# Mutating a minibinder against an ArsR family regulator

The target was an ArsR family transcriptional regulator from Micrococcales.

Target sequence: MTWSTMESGEVGQNGTMPRYVRPPHDELVEAAIDAFGNRARVAILRHVRENGPCTRADIATALGIAPPTASNHLAALESAGLIVSAPPRSEARSGQWVRYTDIPERITELFVALGGFLGQSEP

Starting binder: ESEDERELRRLGSSSREAMERFDPPDKSRAERDRAMVRYNRRMERLYRRLARRNPGEAEFYDRLADVFGNIADLFAPPR

Co-folded model of the target and the binder:
């Protein structure tokens, strides 16, 4: 009987669940954290917001980053719905200039979702 | 509960309240951007303090602080 107390589930018995681990939350909240959590990617978004329509070359030059690095971030931003290309990048012919603009409504949507998440903070 | 945690809950308003605070129709874009910078800098500072006070949750709080700092930078005026 008394040895059975060592089997009881004290905090940490299930050592795979840290205290601060959060349950799954709204996809928009996760998108907001992913979108705004990368400083370099946000710097690119800021540049497009201030100077769009602009090309990858414009962005790479202005920020002093390698073109492949800019391409990776632009792809992530476009996938998140924060920028759009014209012509659409999937339809651009080889050598055709692609220009990016920001989507302000998506920025607002993600920011609002983040605020809602904080208002529902764990008790 | 600390004062920082109470302030954080108060600032973490409903989606409607957040929109009304940061997209008022009677303000210029520059005024709205400045409000965004002020709010997100305050959130960044609050989460940095929470991280220091709560080592077991520091990675989570610092990640949130980074997010809010980056949003503030997004709306900050050019240097």
């Amino acid at each position: 009987m008394t040895w059975s107390t060592m089997e009881s589930g004290e905090v940490g018995q299930n050592g795979t669940m840290p205290r601060y681990v959060r349950p799954p939350h709204d996809e928009l909240v996760e998108a907001a954290i992913d979108a705004f959590g990368n400083r370099a990617r946000v710097a690119i978004l800021r540049h497009v917001r201030e100077n769009g329509p602009c090309t990858r070359a414009d962005i790479a030059t202005a920020l002093g980053i390698a073109p492949p690095t800019a391409s990776n971030h632009l792809a992530a931003l476009e996938s998140a719905g924060l920028i759009v290309s014209a012509p659409p990048r999937s339809e651009a012919r080889s050598g055709q200039w692609v220009r990016y603009t920001d989507i302000p409504e998506r920025i607002t949507e993600l920011f609002v979702a983040l605020g809602g998440f904080l208002g529902q903070s764990e008790p | 509960e600390s004062e920082d945690e109470r302030e954080l809950r108060r600032l973490g308003s409903s989606s409607r309240e957040a929109m009304e605070r940061f997209d008022p129709p009677d303000k210029s874009r520059a005024e709205r951007d400045r409000a965004m910078v002020r709010y997100n800098r305050r959130m960044e500072r609050l989460y940095r303090r929470l991280a220091r006070r709560n080592p077991g949750e520091a990675e989570f709080y610092d990640r949130l602080a980074d997010v809010f700092g980056n949003i503030a930078d997004l709306f900050a005026p050019p240097r």

All structures and binding outcomes here were predicted by computer, and none was measured.

## Around target F111 and L118

The first mutant carried S15T and F68E. Binder S15, on helix 1, grazed target V112 and G116, while F68, on helix 3, rested against target L114 and L118. The result was a large decline in predicted binding. The pose shifted, T15 grazed only V112, and E68 lost L118. A charge beside two leucines was the likely cost.

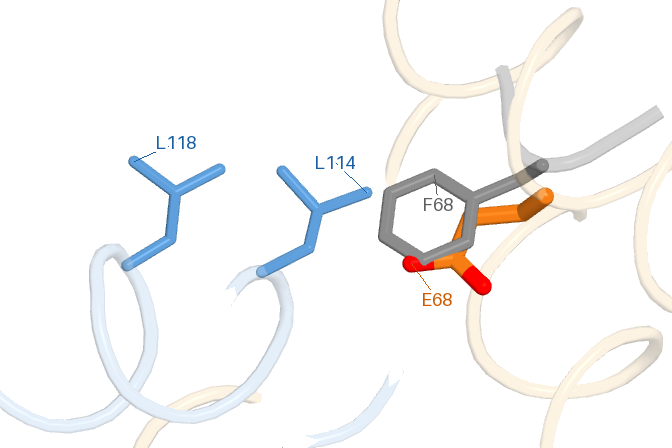
Binder F68E, with the old side chain in gray, the new one in orange, and target L114 and L118 in blue. Throughout, dashed lines are the polar contacts of just the one model drawn; a bond that most other predictions lack is treated as absent in the text.

N40L and Y47Q changed helix 2, where N40 brushed target F111 and Y47 leaned on target L118. With these mutations, the modelled interaction was badly undermined. L40 settled against F111, but Q47 hardly reached L118, and the salt bridge from binder D33 to target R49 disappeared. The losses apparently outweighed the new packing.

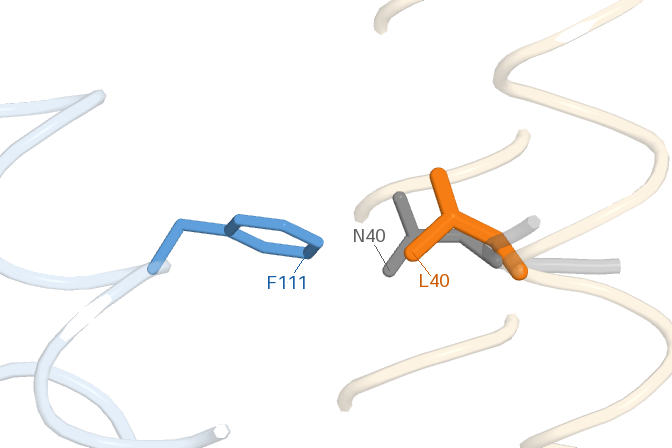
Binder N40L beside target F111.

G12L and S13L enlarged two helix 1 residues: G12 skimmed target G115, L118 and G119, and S13 skimmed target G115 and G116. Introducing them increased predicted affinity, and this mutant replaced the starting design as the incumbent. L12 nestled against G115, L118 and G119, whereas L13 had no steady partner. Leucine plausibly filled the hollow left by the target's glycines, which lack side chains.

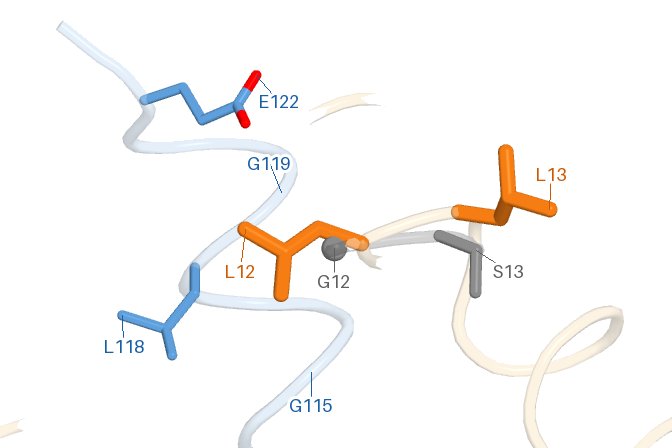
Binder G12L and S13L with target G115, L118, G119 and E122.

## Helix 3 and its surroundings

Next came L8Q and L74M. Binder L8 grazed target E122, and L74 sat against target L45 and R46. Predicted affinity: much worsened. In a shifted pose, Q8 brushed target L118 and G119, and M74 added target F36 and I107, but binder P77 lost its backbone hydrogen bond to R46. The longer methionine may have displaced the binder.

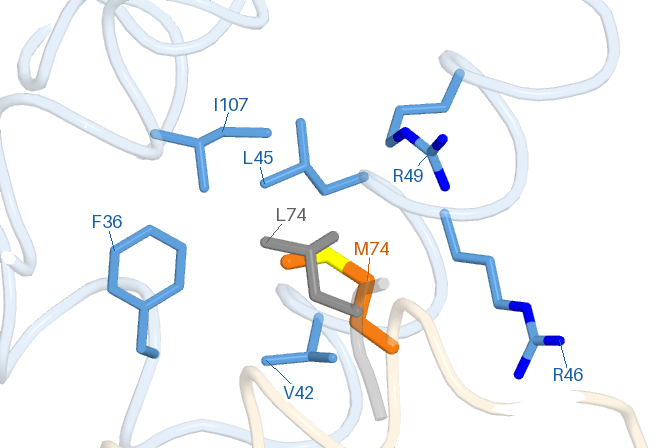
Binder L74M among target F36, L45, R46 and I107.

M36I and L64Y altered binder M36, which lay on target F111, and L64, which met target W3 and L118. What followed was a steep decline in predicted binding. I36 kept F111 and Y64 met target I33, L114 and L118, but the pose moved and binder L12 lost L118. Either isoleucine's branching or tyrosine's bulk could have disturbed the fit.

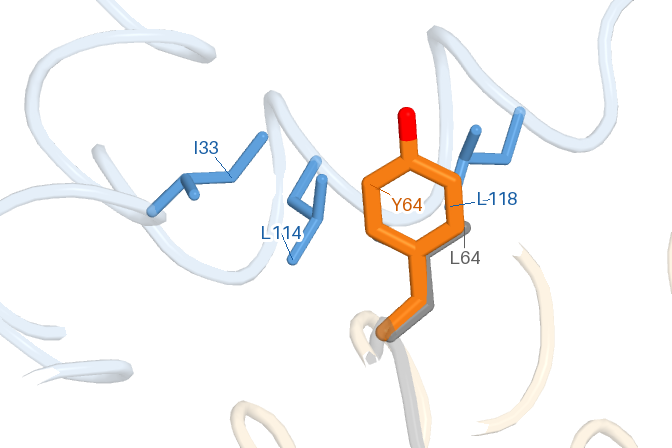
Binder L64Y near target I33, L114 and L118, with the old binder laid onto the new pose.

L64Y, at the contact with target W3 and L118, was then paired with L13Q, at a position without a steady partner. The computed interaction was essentially undisturbed, and the incumbent stayed. Y64 kept L118, and Q13 remained unengaged. This tolerance of tyrosine cast suspicion on M36I in the previous mutant.

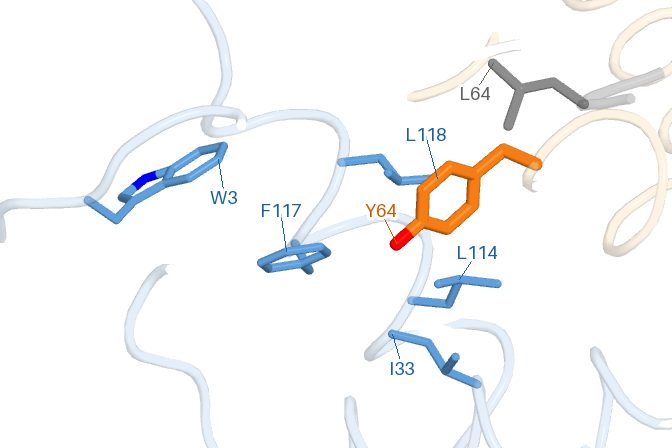
Binder L64Y with target W3, I33, L114, F117 and L118.

R9H and P78N changed binder R9, which had no lasting target contact, and loop residue P78, which brushed target R46 and E50. Introducing them left predicted affinity about unchanged, and neither was kept. H9 hydrogen-bonded to the backbone of target P123, and N78 to R46. Such bonds may only have replaced bonds to water.

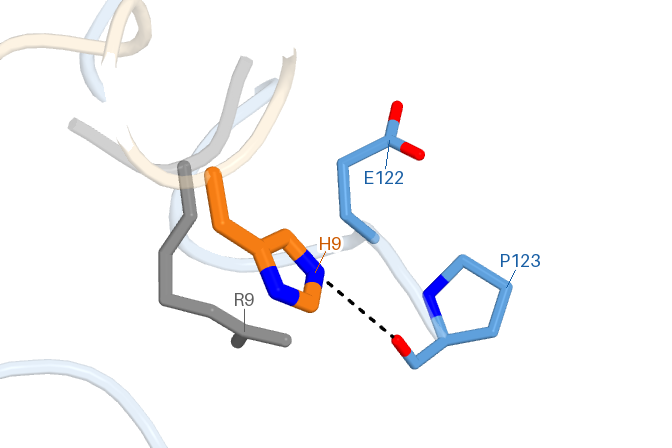
Binder R9H beside target E122 and P123.

R9M, at the same unengaged position, came with N70Q. Binder N70 hydrogen-bonded to the backbone of target F36 and lay against target V42. Predicted affinity: worsened. Q70 kept both contacts and added target R39, and M9 reached target E122, but binder F68 lost target L114. That loss may have mattered more than the gains.

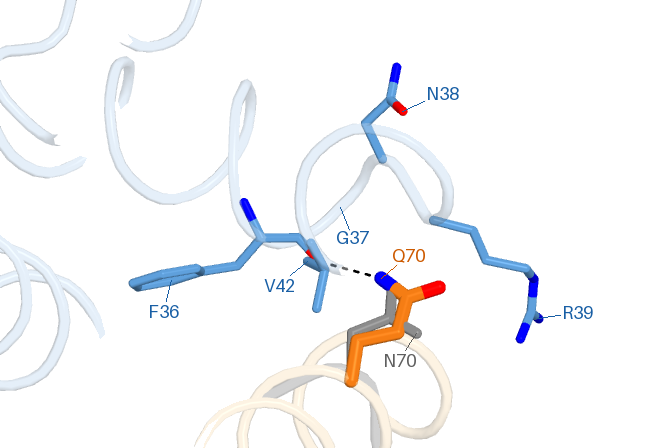
Binder N70Q among target F36, R39 and V42.

Y47I and P78S replaced two light contacts, Y47 with target L118 and P78 with target R46 and E50. The pair gave a large decline in predicted binding. I47 lost steady contact, S78 brushed only R46, and binder I71 came off target F111. The aromatic ring may have supported nearby packing, though the direct contacts did not explain so large a drop.

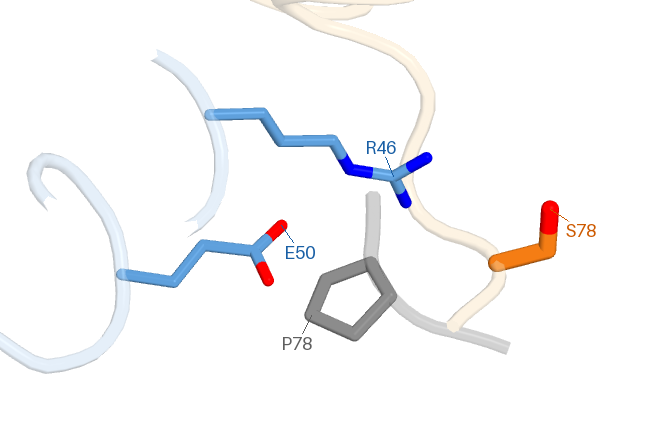
Binder P78S beside target R46 and E50.

R9S and L64I changed the unengaged binder R9 and the leucine facing target W3 and L118. Owing to the pair, the modelled interaction was severely undermined. S9 stayed free, while I64 traded W3 for target I33. The pose shifted, and binder L12 and F68 both lost L118, suggesting that branching near the backbone fitted poorly at position 64.

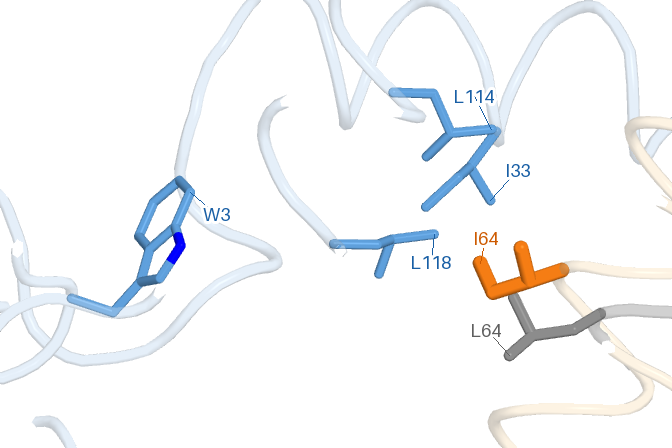
Binder L64I with target W3, I33, L114 and L118.

Y47F and R63F put phenylalanines where the binder grazed target L118 and G37, respectively. Introducing them left predicted affinity much the same, so the incumbent remained. F47 still grazed L118, and F63 lay on target I33 and G37 in a shifted pose. The tyrosine hydroxyl appeared dispensable.

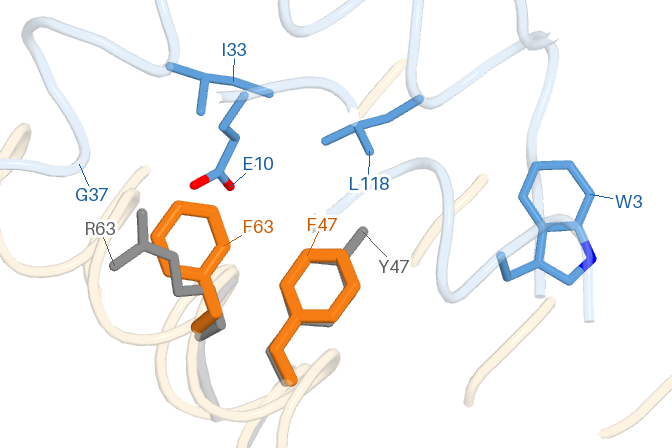
Binder R63F and Y47F near target I33, G37 and L118.

Y47F, at that light contact with target L118, returned alongside L74T, which replaced the leucine against target L45 and R46. Predicted affinity: greatly worsened. The binder could not be placed reliably, so its contacts were unknown. Since Y47F had just been tolerated, the small, polar threonine was the likelier cause.

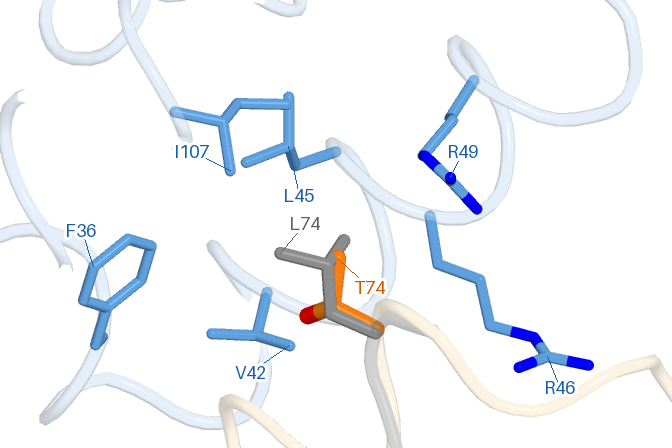
Binder L74T laid onto the earlier design's pose, near target L45, R46 and R49.

## Helices 1 and 3 across the target face

M19T and L74M changed binder M19, which covered target T108 and V112, and again the leucine on target L45 and R46. The outcome was a sharp decline in predicted binding. T19 had no steady partner. M74 added target F36 and a backbone hydrogen bond to target R49, yet the pose shifted and binder P77 lost its bond to R46. Both L74M mutants shared that disruption, which pointed to the methionine.

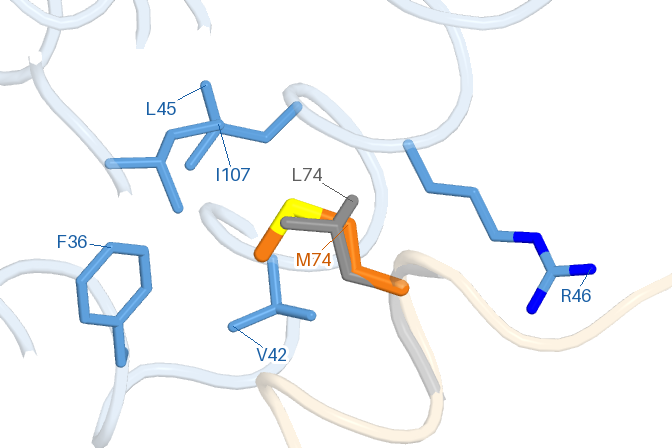
Binder L74M near target F36, L45 and R46, with the old binder laid onto the new pose.

S15T was next combined with E57R. Binder S15 skimmed target V112 and G116, and loop residue E57 had no stable target contact. Through these mutations, the predicted interaction was reinforced, and both entered the incumbent. T15 pressed against target F111 and V112, and R57 brushed target E122. Binder R9 and L13 engaged target G119, and binder R16 met V112. The added methyl and the charge reversal could both have helped, which also implicated F68E in the first mutant's decline.

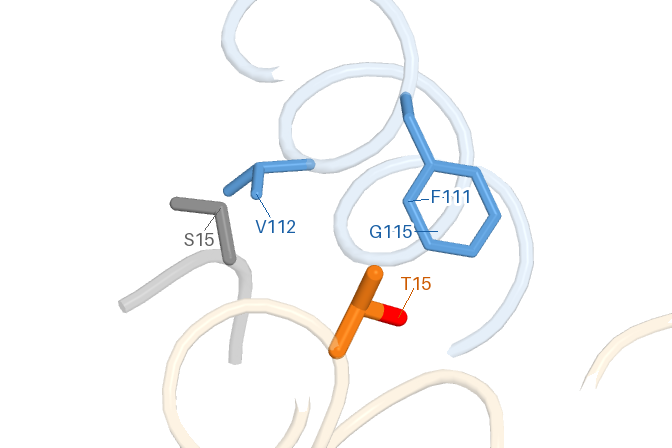
Binder S15T near target F111, V112 and G115, with the old binder laid onto the new pose.

L12A and T15M replaced the leucine over target G115, L118 and G119 and the threonine on target F111 and V112. Introducing them decreased predicted affinity. A12 retained only L118, M15 exchanged V112 for G115, and binder R9 lost its hydrogen bond to G119. Alanine was probably too short to cover the glycines.

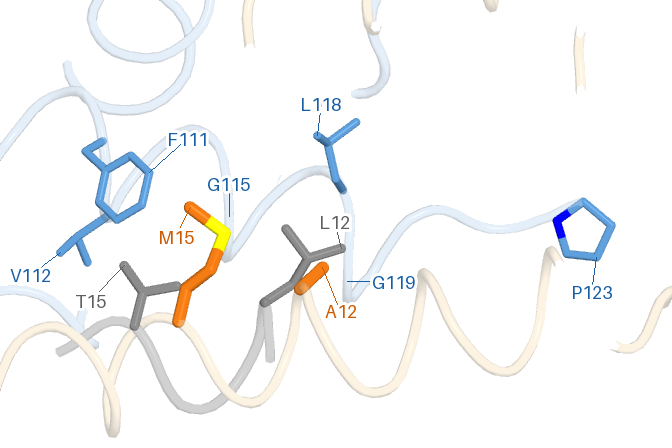
Binder L12A and T15M with target F111, V112, G115, L118 and G119.

M19V and V67I followed. Binder M19 now lay across target T108, F111 and V112, while V67 only grazed target F36, G37 and L114. Predicted affinity: improved, and both were carried forward. V19 kept F111 and V112, I67 fitted against target M6 and F36, and binder F60 also gained M6. Isoleucine's extra carbon may have closed a gap, though neither mutation was tested alone.

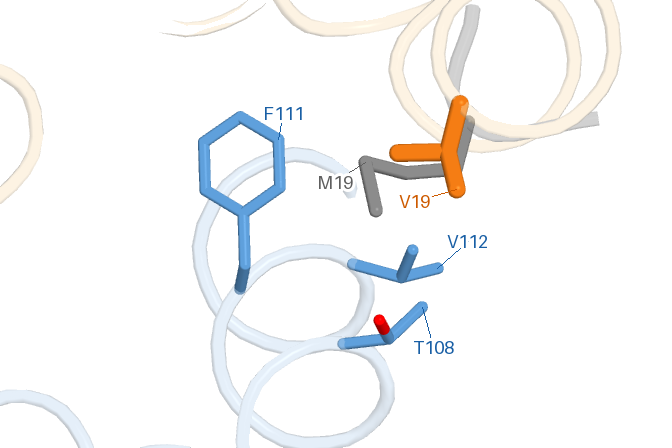
Binder M19V beside target T108, F111 and V112.

T15A and L74A trimmed binder T15, on target F111 and V112, and L74, which met target L45, R46 and R49 and made a backbone hydrogen bond to R49. This produced a large decline in predicted binding. A15 disengaged, A74 only skimmed target V42 and R49, and binder L12 lost target G115 and G119. Removing bulk probably loosened both patches.

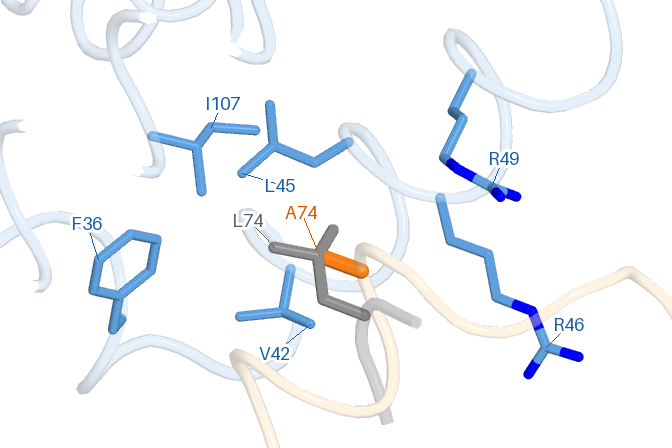
Binder L74A among target V42, L45, R46 and R49.

## The whole interface

The best design carried G12L, S13L, S15T, M19V, E57R and V67I, and its predicted binding was far better than the starting design's.

Final binder: ESEDERELRRLLLSTREAVERFDPPDKSRAERDRAMVRYNRRMERLYRRLARRNPGRAEFYDRLADIFGNIADLFAPPR

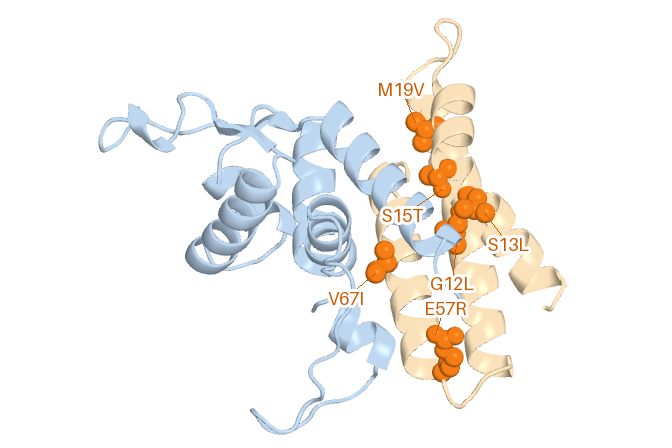
The final complex, with the target pale blue, the binder pale orange and side chains that differ from the start as orange spheres.

The predictions favored closely fitted, largely nonpolar coverage of the target helix from F111 to G119. On the binder, that meant leucine at 12 over the glycines, compact threonine and valine at 15 and 19 against target F111 and V112, M36 on F111, and L64 and F68 on target L118. Binder I67 and I71 covered target F36, and N70 hydrogen-bonded to its backbone. Leucine was preferred at binder position 74, against target L45 and R46, supported by nearby backbone bonds to R46 and the salt bridge from binder D33 to target R49.

Because mutations came in pairs, individual blame remained an inference. Still, the predictions favored avoiding a charge at binder position 68, isoleucine at 36 or 64, a small residue at 12, loss of the aromatic ring at 47, and methionine, threonine or alanine at 74.